Side-chain changes in a minibinder against a barstar domain-containing protein

The starting design is a helical minibinder of 91 residues, and its target is a barstar (barnase inhibitor) domain-containing protein from Actinomycetes. All structures and binding effects described here are computed predictions, not measurements.

Target sequence: MIADLPEGESVAATTDRLRRDGRAVDLVPEAADKGELLDAFARALSLPAYFGHNLDALNDSLGDLHPGEPTTVVWLAGRIERDDPKLYGTVRQILEQSLPNDVDVLICHR

Starting design: SAIDRAIDDLEIALFLTRQEAKRLGMPELAEEILELQEENTRAEQRRQALGPRAGSPGAREEALRVIEKVSPEVERFRRLVAERRAALAAQ

Predicted complex (target, then binder):
Amino acid sequence: MIADLPEGESVAATTDRLRRDGRAVDLVPEAADKGELLDAFARALSLPAYFGHNLDALNDSLGDLHPGEPTTVVWLAGRIERDDPKLYGTVRQILEQSLPNDVDVLICHR
Amino acid sequence: SAIDRAIDDLEIALFLTRQEAKRLGMPELAEEILELQEENTRAEQRRQALGPRAGSPGAREEALRVIEKVSPEVERFRRLVAERRAALAAQ
Repeated sequence: MIADLPEGESVAATTDRLRRDGRAVDLVPEAADKGELLDAFARALSLPAYFGHNLDALNDSLGDLHPGEPTTVVWLAGRIERDDPKLYGTVRQILEQSLPNDVDVLICHR
Repeated sequence: SAIDRAIDDLEIALFLTRQEAKRLGMPELAEEILELQEENTRAEQRRQALGPRAGSPGAREEALRVIEKVSPEVERFRRLVAERRAALAAQ
């Protein structure tokens, strides 16, 4: 499931609420370019060291995720969305099509 | 940089074209696109390993050579996918 964090809602408060509700919460921080973004997703999702660092590798890796508990990834996407909207849109599409049922993504557009 | 944006645009095009090839039942083309994606990823990793030297004239020329090599293949892949899509739509 993918959703957008409403403008003005605090990431920190939302993260605290989700954790109180029993969800694991991982953060994908602001990224300046594709390489940083893919690294950030790899860290947030604990992707293996042989992760290919391209869009197909991300897509395939999401299909293989087994976190073992309900998980929310909070994606701080504002910078990459402004600086490279085609890349943002493609990664959003990958998430929409390939996330497993027990992983949600919450997108912050600030 | 303009070079980095061009590299990203090529990867995006490769990814989207491969997804369409799979959707249209073209598994051999999808595999050919994947092989080029992997080659392109290795070239990008070599460029990232240069750090600040990625802006040097030689590194810039190498990146442009990769773009010039990959771009015609992306156009060929797009054309093959478009032809398949049109053929299926005509049925």

The binder meets the target with its first two helices. On helix 1, Asp8 and Glu11 form salt bridges with target Lys34, while Ile12 lies against target Lys86 and Leu87. Phe15 rests among target Leu55, Asp56, Asn59, Thr90 and Ile94. Arg18 pairs with target Asp56, and Gln19 hydrogen-bonds to target Gln97. On helix 2, Gln37 and Thr41 hydrogen-bond to target Asp56 and Asn54, respectively, and Glu44 pairs with target Lys34.

Each design below alters the binder and is compared with the baseline, meaning the best design so far, which is initially the starting design.

1. Q37P puts proline in helix 2, where Gln37 lies against target Asp56 and hydrogen-bonds to it. What is the expected affinity change for this variant?

Prediction: None to speak of, so the baseline stands. Pro37 only grazes target Asp56, but binder Leu34 now rests against that residue. The hydrogen bond seems dispensable, or else the new packing makes up for it.

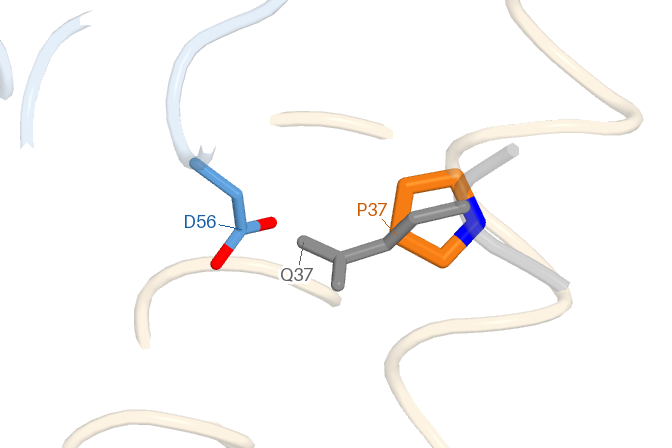
Q37P beside target Asp56, with the old side chain in gray, the new one in orange and target residues in blue. Throughout, dashed lines are the polar contacts of just the one model drawn; only those that persist from model to model count as bonds in the text.

2. Q48R replaces a helix 2 glutamine that makes only glancing contact with target Gly35. Would this variant bind the target less well than the baseline?

Prediction: No, it would bind better, and Q48R is carried forward. Arg48 forms a salt bridge with target Asp39 and packs against target His53, although binder Glu44 loses its bridge to target Lys34. The long, positive side chain probably helps by reaching an acidic group that glutamine leaves unused.

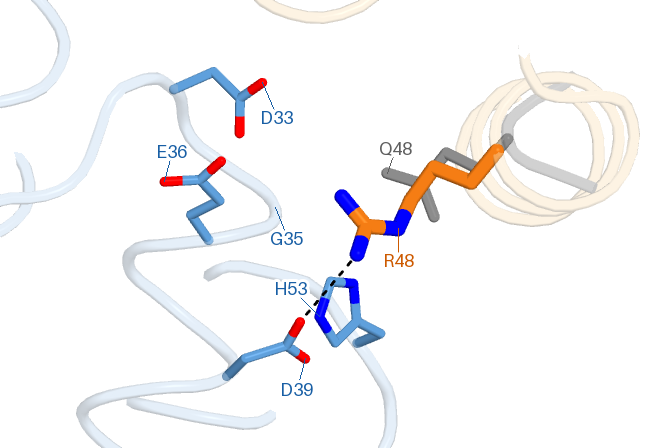
Q48R with target Asp33, Gly35, Glu36, Asp39 and His53.

3. D8S/E44D alters both helices. Asp8 pairs with target Lys34 but also sits near the like charge of target Asp84, while Glu44 now just brushes target Lys34 and His53. Would these changes leave the binder binding any differently from the baseline?

Prediction: Yes, more strongly, and both join Q48R in the baseline. Ser8 still touches target Lys34, and Asp44 forms a salt bridge with it, while binder Thr41 loses its hydrogen bond to target Asn54. Relief of repulsion at position 8 and better charge pairing at position 44 are both plausible causes, which this comparison cannot separate.

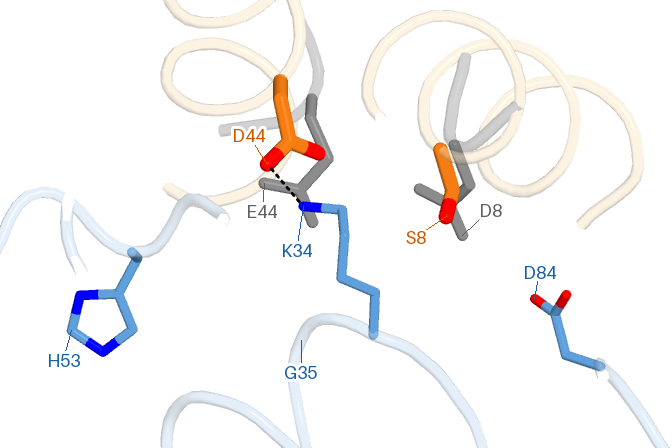
D8S/E44D with target Lys34, Gly35, His53 and Asp84.

4. Q37H/T41L changes neighboring turns of helix 2, where Gln37 hydrogen-bonds to target Asp56 and Thr41 lies against target Asn54. How does this pair affect the binder compared with the baseline?

Prediction: It probably underperforms by a wide margin and is dropped. His37 keeps the hydrogen bond and Leu41 keeps the packing, though binder Gln45 loses a hydrogen bond to the backbone of target Gly52. The contacts do little to explain so large a loss, and neither change can be blamed alone.

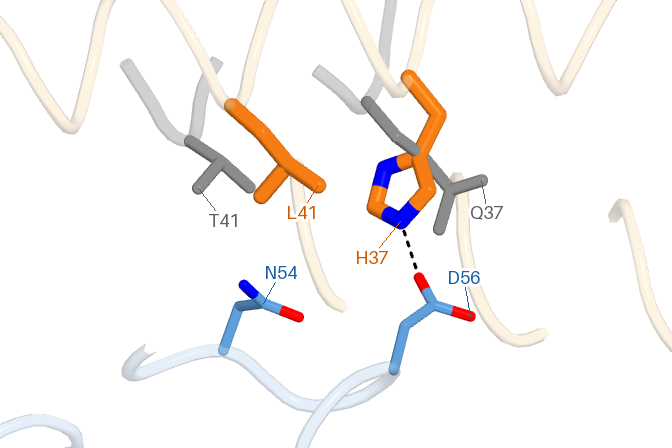
Q37H/T41L with target Asn54 and Asp56.

5. S8D returns the original aspartate to helix 1, where Ser8 rests against target Lys34. Is this likely to hurt the interaction with the target?

Prediction: Yes, it likely does, so Ser8 stays. Asp8 regains its salt bridge with target Lys34 but again brings negative charge close to target Asp84. The repulsion may outweigh the bridge, especially as binder Glu11 and Asp44 already serve that lysine. This suggests that serine contributes to the gain in design 3.

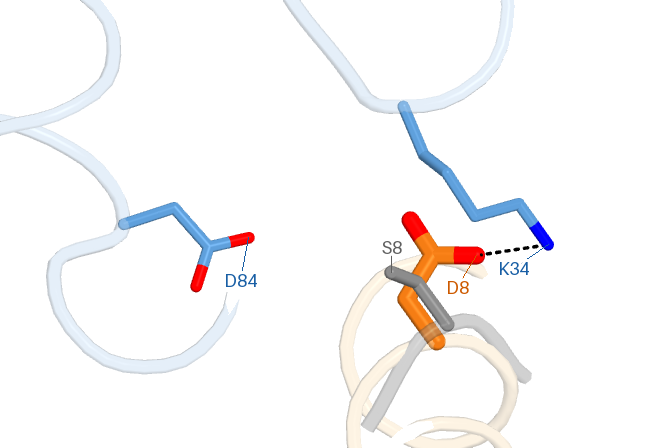
S8D with target Lys34 and Asp84.

6. R48N substitutes a short, neutral side chain for the helix 2 arginine that pairs with target Asp39 and lies against target His53. Would one anticipate weaker binding than the baseline's?

Prediction: Yes, weaker binding is anticipated, and Arg48 is kept. Asn48 makes no lasting contact with the target. Like the original glutamine, it seems to lack the reach and charge needed to engage target Asp39.

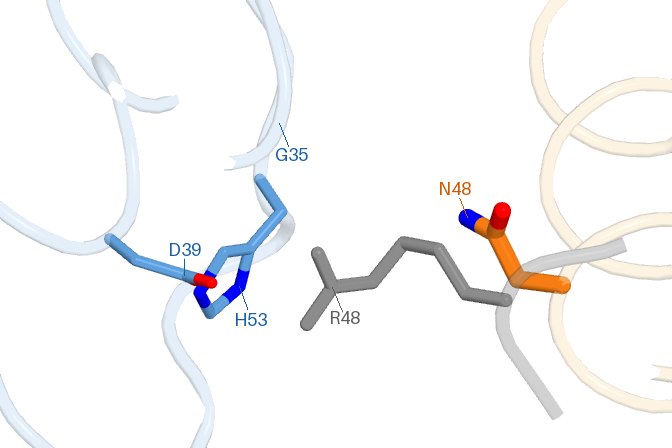
R48N with target Gly35, Asp39 and His53.

7. F15Y/D44A adds a hydroxyl to the helix 1 ring that sits among target Leu55, Asp56, Asn59, Thr90 and Ile94, and trims the helix 2 aspartate paired with target Lys34. What change in affinity is expected?

Prediction: A decrease, so neither change is adopted. Tyr15 keeps most of the ring's neighbors but loses target Asn59, and Ala44 has no persistent contact. The cost could come from the missing salt bridge, from a hydroxyl in a partly nonpolar site, or from both.

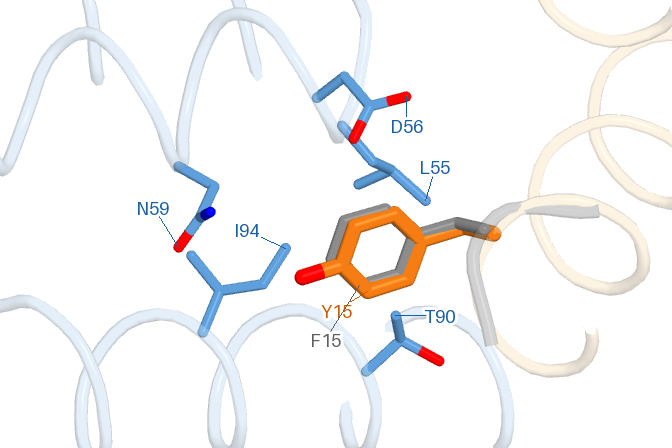
F15Y with target Leu55, Asp56, Asn59, Thr90 and Ile94.

8. E11Q swaps a carboxylate for an amide in helix 1. Glu11 packs against target Lys34, Asn54 and Leu55, forms a salt bridge with that lysine and accepts a hydrogen bond from the leucine's backbone. Would the variant bind less well than the baseline?

Prediction: Yes, far less well, and Glu11 remains. Gln11 preserves the packing and the backbone hydrogen bond but cannot make the salt bridge, and some contacts shift elsewhere. Since the two side chains are nearly the same shape, the negative charge appears to be what matters.

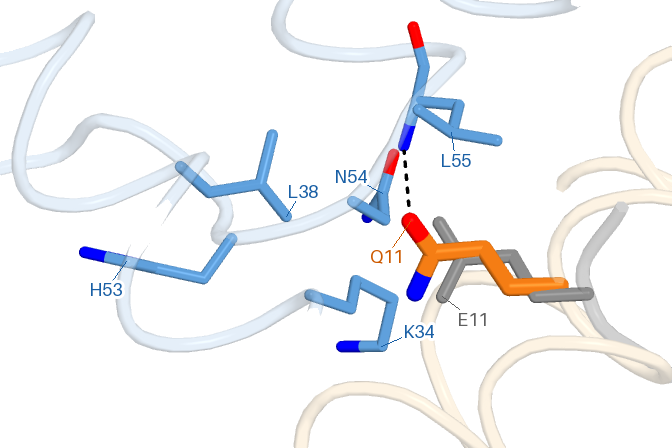
E11Q with target Lys34, Leu38, His53, Asn54 and Leu55.

9. Q19P places proline in helix 1, where the baseline's Gln19 hydrogen-bonds to target Gln93. Would the binder hold the target any differently?

Prediction: Yes, more weakly, so the change is set aside. Pro19 has no stable contact with the target. Proline also lacks the backbone NH that supports a helix, so distortion one turn from binder Phe15 may matter more than the lost side-chain bond.

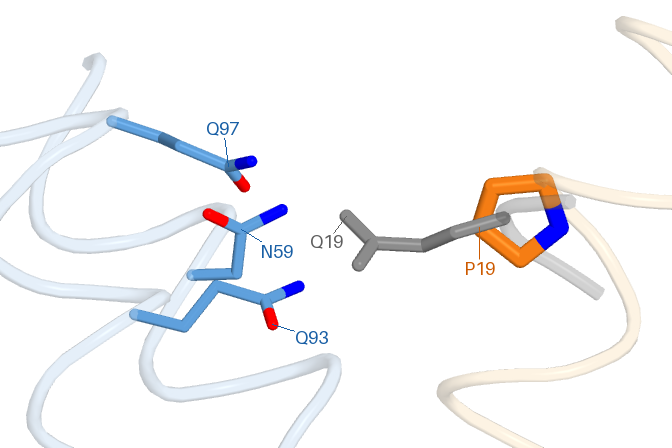
Q19P with target Asn59, Gln93 and Gln97.

10. E11I puts a branched, nonpolar residue in place of the glutamate that engages target Lys34, Asn54 and the Leu55 backbone. How does this design compare with the baseline?

Prediction: It probably underperforms badly and is not kept. No reliable bound arrangement emerges, so its contacts cannot be described. Isoleucine can supply neither the salt bridge nor the hydrogen bond, which would leave the target's polar groups here without a partner.

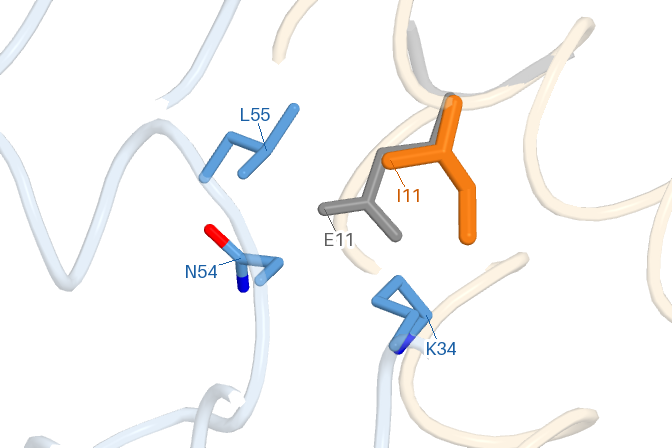
E11I with target Lys34, Asn54 and Leu55.

11. R18N/Q37R removes an arginine from helix 1 and adds one to helix 2. In the baseline, Arg18 only skims target Asp56, while Gln37 hydrogen-bonds to it. Is the pair likely to hurt the interaction?

Prediction: Yes, it likely hurts, and the baseline is unchanged. Asn18 makes no consistent contact, while Arg37 packs against target Asp56 and forms a salt bridge with it. These contacts do not account for the decline, nor show which change causes it; a new salt bridge is no guarantee of a better design.

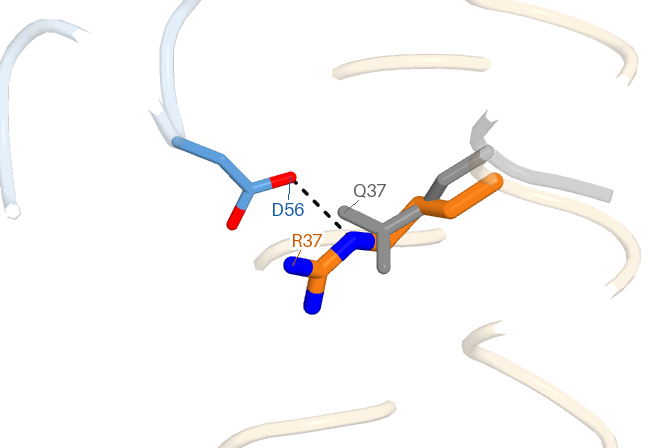
Q37R beside target Asp56.

12. E11V installs a small, nonpolar side chain where Glu11 links target Lys34 to the backbone of target Leu55. Would one anticipate this variant binding less well than the baseline?

Prediction: Yes, much weaker binding is anticipated, and Glu11 stays. As with isoleucine, the binder's placement on the target is uncertain. A smaller hydrophobic residue does not solve the problem, which again points to the missing carboxylate.

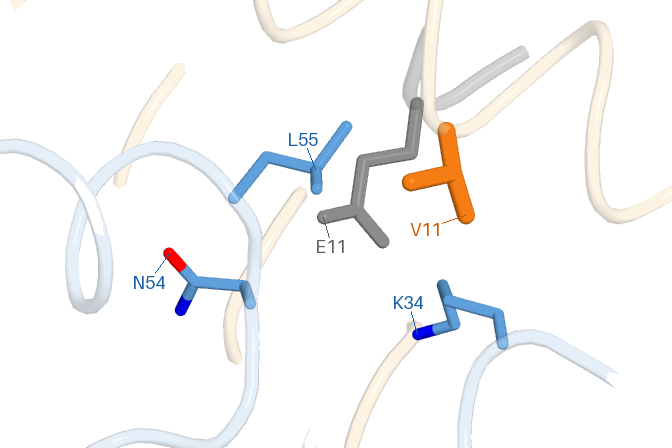
E11V with target Lys34, Asn54 and Leu55.

13. R5D reverses a charge near the start of helix 1, where the baseline's Arg5 lies against target Asp84 and forms a salt bridge with it. What is the expected effect on affinity?

Prediction: A large decrease, so Arg5 is retained. Asp5 finds no steady partner, and binder Ser8 and Gln37 lose their contacts with target Lys34 and Asp56, respectively. The loop carrying target Asp83 and Asp84 probably favors a positive neighbor that helps hold this end of the helix.

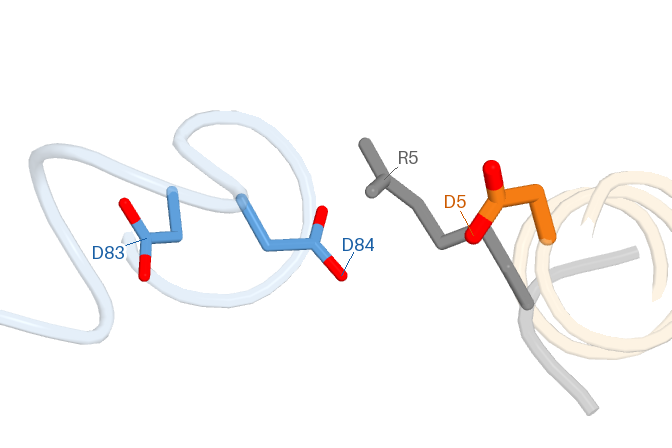
R5D with target Asp83 and Asp84.

14. E11D/Q19M shortens the acidic residue that engages target Lys34, Asn54 and Leu55, and replaces the glutamine hydrogen-bonded to target Gln93. Would this variant bind less well than the baseline?

Prediction: No, about as well, and the baseline is left in place. Asp11 reproduces the glutamate's packing, salt bridge and backbone hydrogen bond, while Met19 makes only light contact with target Asp56. Unless the changes offset each other, charge matters more than length at position 11, and the hydrogen bond from position 19 is expendable.

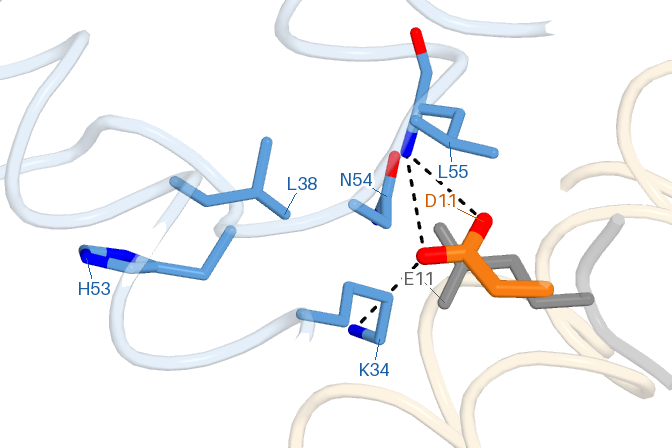
E11D with target Lys34, Leu38, His53, Asn54 and Leu55.

15. D9L replaces a helix 1 aspartate that sits close to the like charge of target Asp84. Would this leave the binder binding any differently from the baseline?

Prediction: Yes, more weakly, so Asp9 stays. Leu9 scarcely reaches target Lys86, and binder Leu16 and Gln45 lose contacts with target Thr90 and Gly52, respectively, while new hydrogen bonds form elsewhere. The contacts give no clear reason for the loss. Removing a like charge seems to help at position 8, but the lesson does not extend to this change.

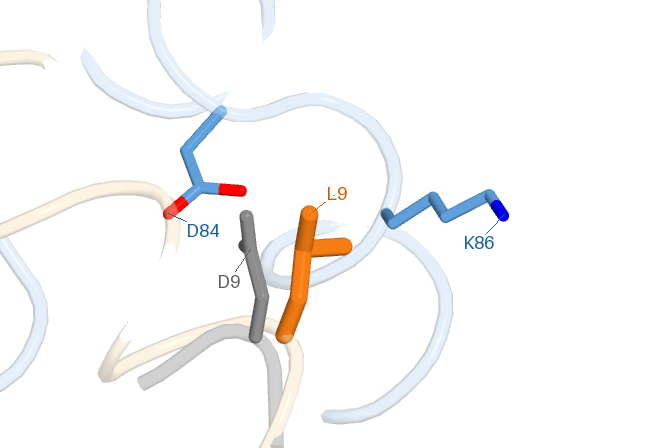
D9L with target Asp84 and Lys86.

16. Q37I puts a branched, nonpolar side chain in helix 2, where Gln37 hydrogen-bonds to target Asp56. How does it affect the binder relative to the baseline?

Prediction: It probably outperforms the baseline, and Q37I is carried forward. Ile37 packs against target Asn54 and Asp56. Binder Thr41 gains contact with target His53, and binder Ser8 trades its contact with target Lys34 for a hydrogen bond to target Asp84. Snug packing seems worth more here than a hydrogen bond, which fits the tolerance of proline in design 1.

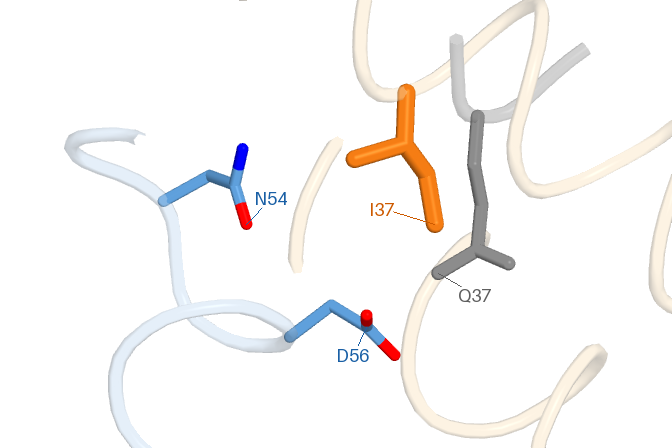
Q37I with target Asn54 and Asp56.

17. T41H introduces a ring into helix 2, where Thr41 now rests against target His53 and hydrogen-bonds to target Asn54. Is this likely to hurt the interaction?

Prediction: Yes, it likely hurts a great deal, and Thr41 is kept. His41 still touches target His53 but hydrogen-bonds to the backbone of target Gly52 instead. Binder Ile37 loses its packing on target Asn54, and binder Gln45 its packing on target His53. A larger residue may prevent helix 2 from settling against this loop, which would also fit design 4, although leucine is not tested alone there.

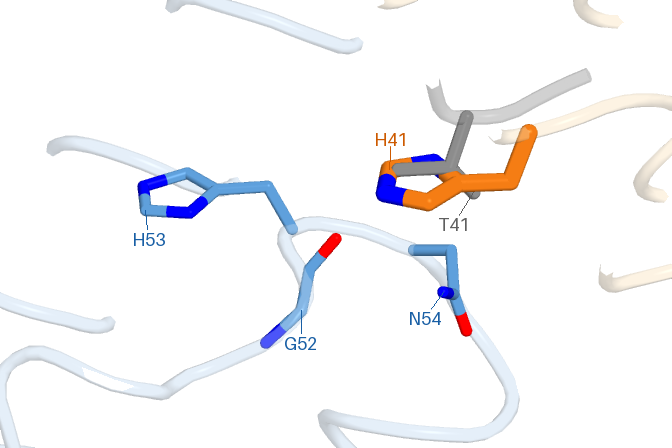
T41H with target Gly52, His53 and Asn54.

18. S8L/E11R enlarges two helix 1 residues. Ser8 hydrogen-bonds to target Asp84, and Glu11 engages target Lys34, Asn54 and the Leu55 backbone. Would one anticipate weaker binding than the baseline's?

Prediction: Yes, far weaker binding is anticipated, and both changes are discarded. The complex cannot be modelled with confidence. Arginine would bring positive charge toward target Lys34, and the other variants lacking an acid at position 11 suggest this could be enough to explain the loss. The effect of Leu8 remains unknown.

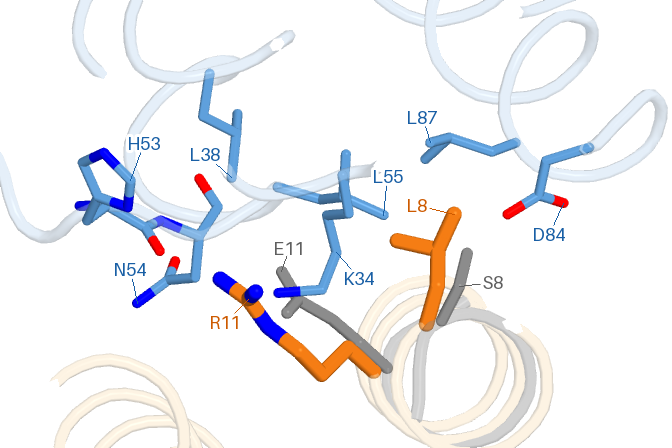
S8L/E11R laid onto the earlier design's pose, with target Lys34, Leu38, His53, Asn54, Leu55, Asp84 and Leu87.

The best design overall is design 16, which carries D8S/Q37I/E44D/Q48R. It is predicted to bind far better than the starting design, and its interface is modelled with confidence.

Final design: SAIDRAISDLEIALFLTRQEAKRLGMPELAEEILELIEENTRADQRRRALGPRAGSPGAREEALRVIEKVSPEVERFRRLVAERRAALAAQ

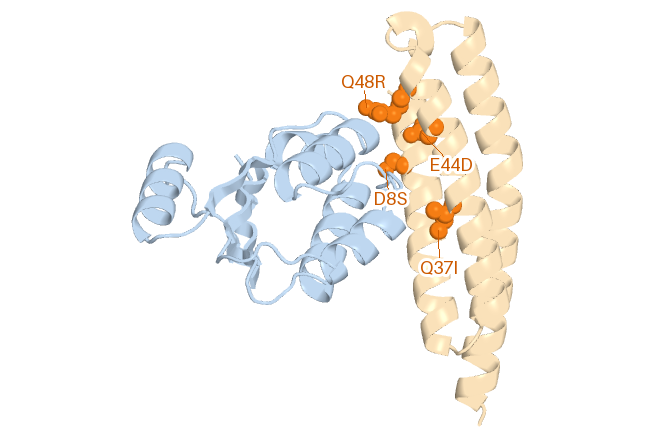
The whole final complex, with the target in pale blue, the binder in pale orange and the side chains that differ from the start as orange spheres.

Against this target, the predictions most clearly favor a carboxylate at binder position 11, facing target Lys34 and the Leu55 backbone. Glutamate serves, and aspartate appears to as well. They also favor arginine at binder positions 5 and 48, opposite target Asp84 and Asp39, and the small, neutral Ser8 between target Lys34 and Asp84. On helix 2, they favor Ile37 packed against target Asn54 and Asp56, with the compact, polar Thr41 beside target His53 and Asn54.

The modelled interface also rests on binder Ile12 and Phe15, which provide nonpolar packing around target Leu55, Leu87, Thr90 and Ile94, and on salt bridges from binder Arg18 to target Asp56 and from binder Asp44 to target Lys34. None of these residues is changed on its own, so their individual importance is less certain.

The predictions argue against neutral or positive residues at binder position 11, aspartate at 5 or 8, leucine at 9, proline at 19, bulky side chains at 41 and short, uncharged ones at 48.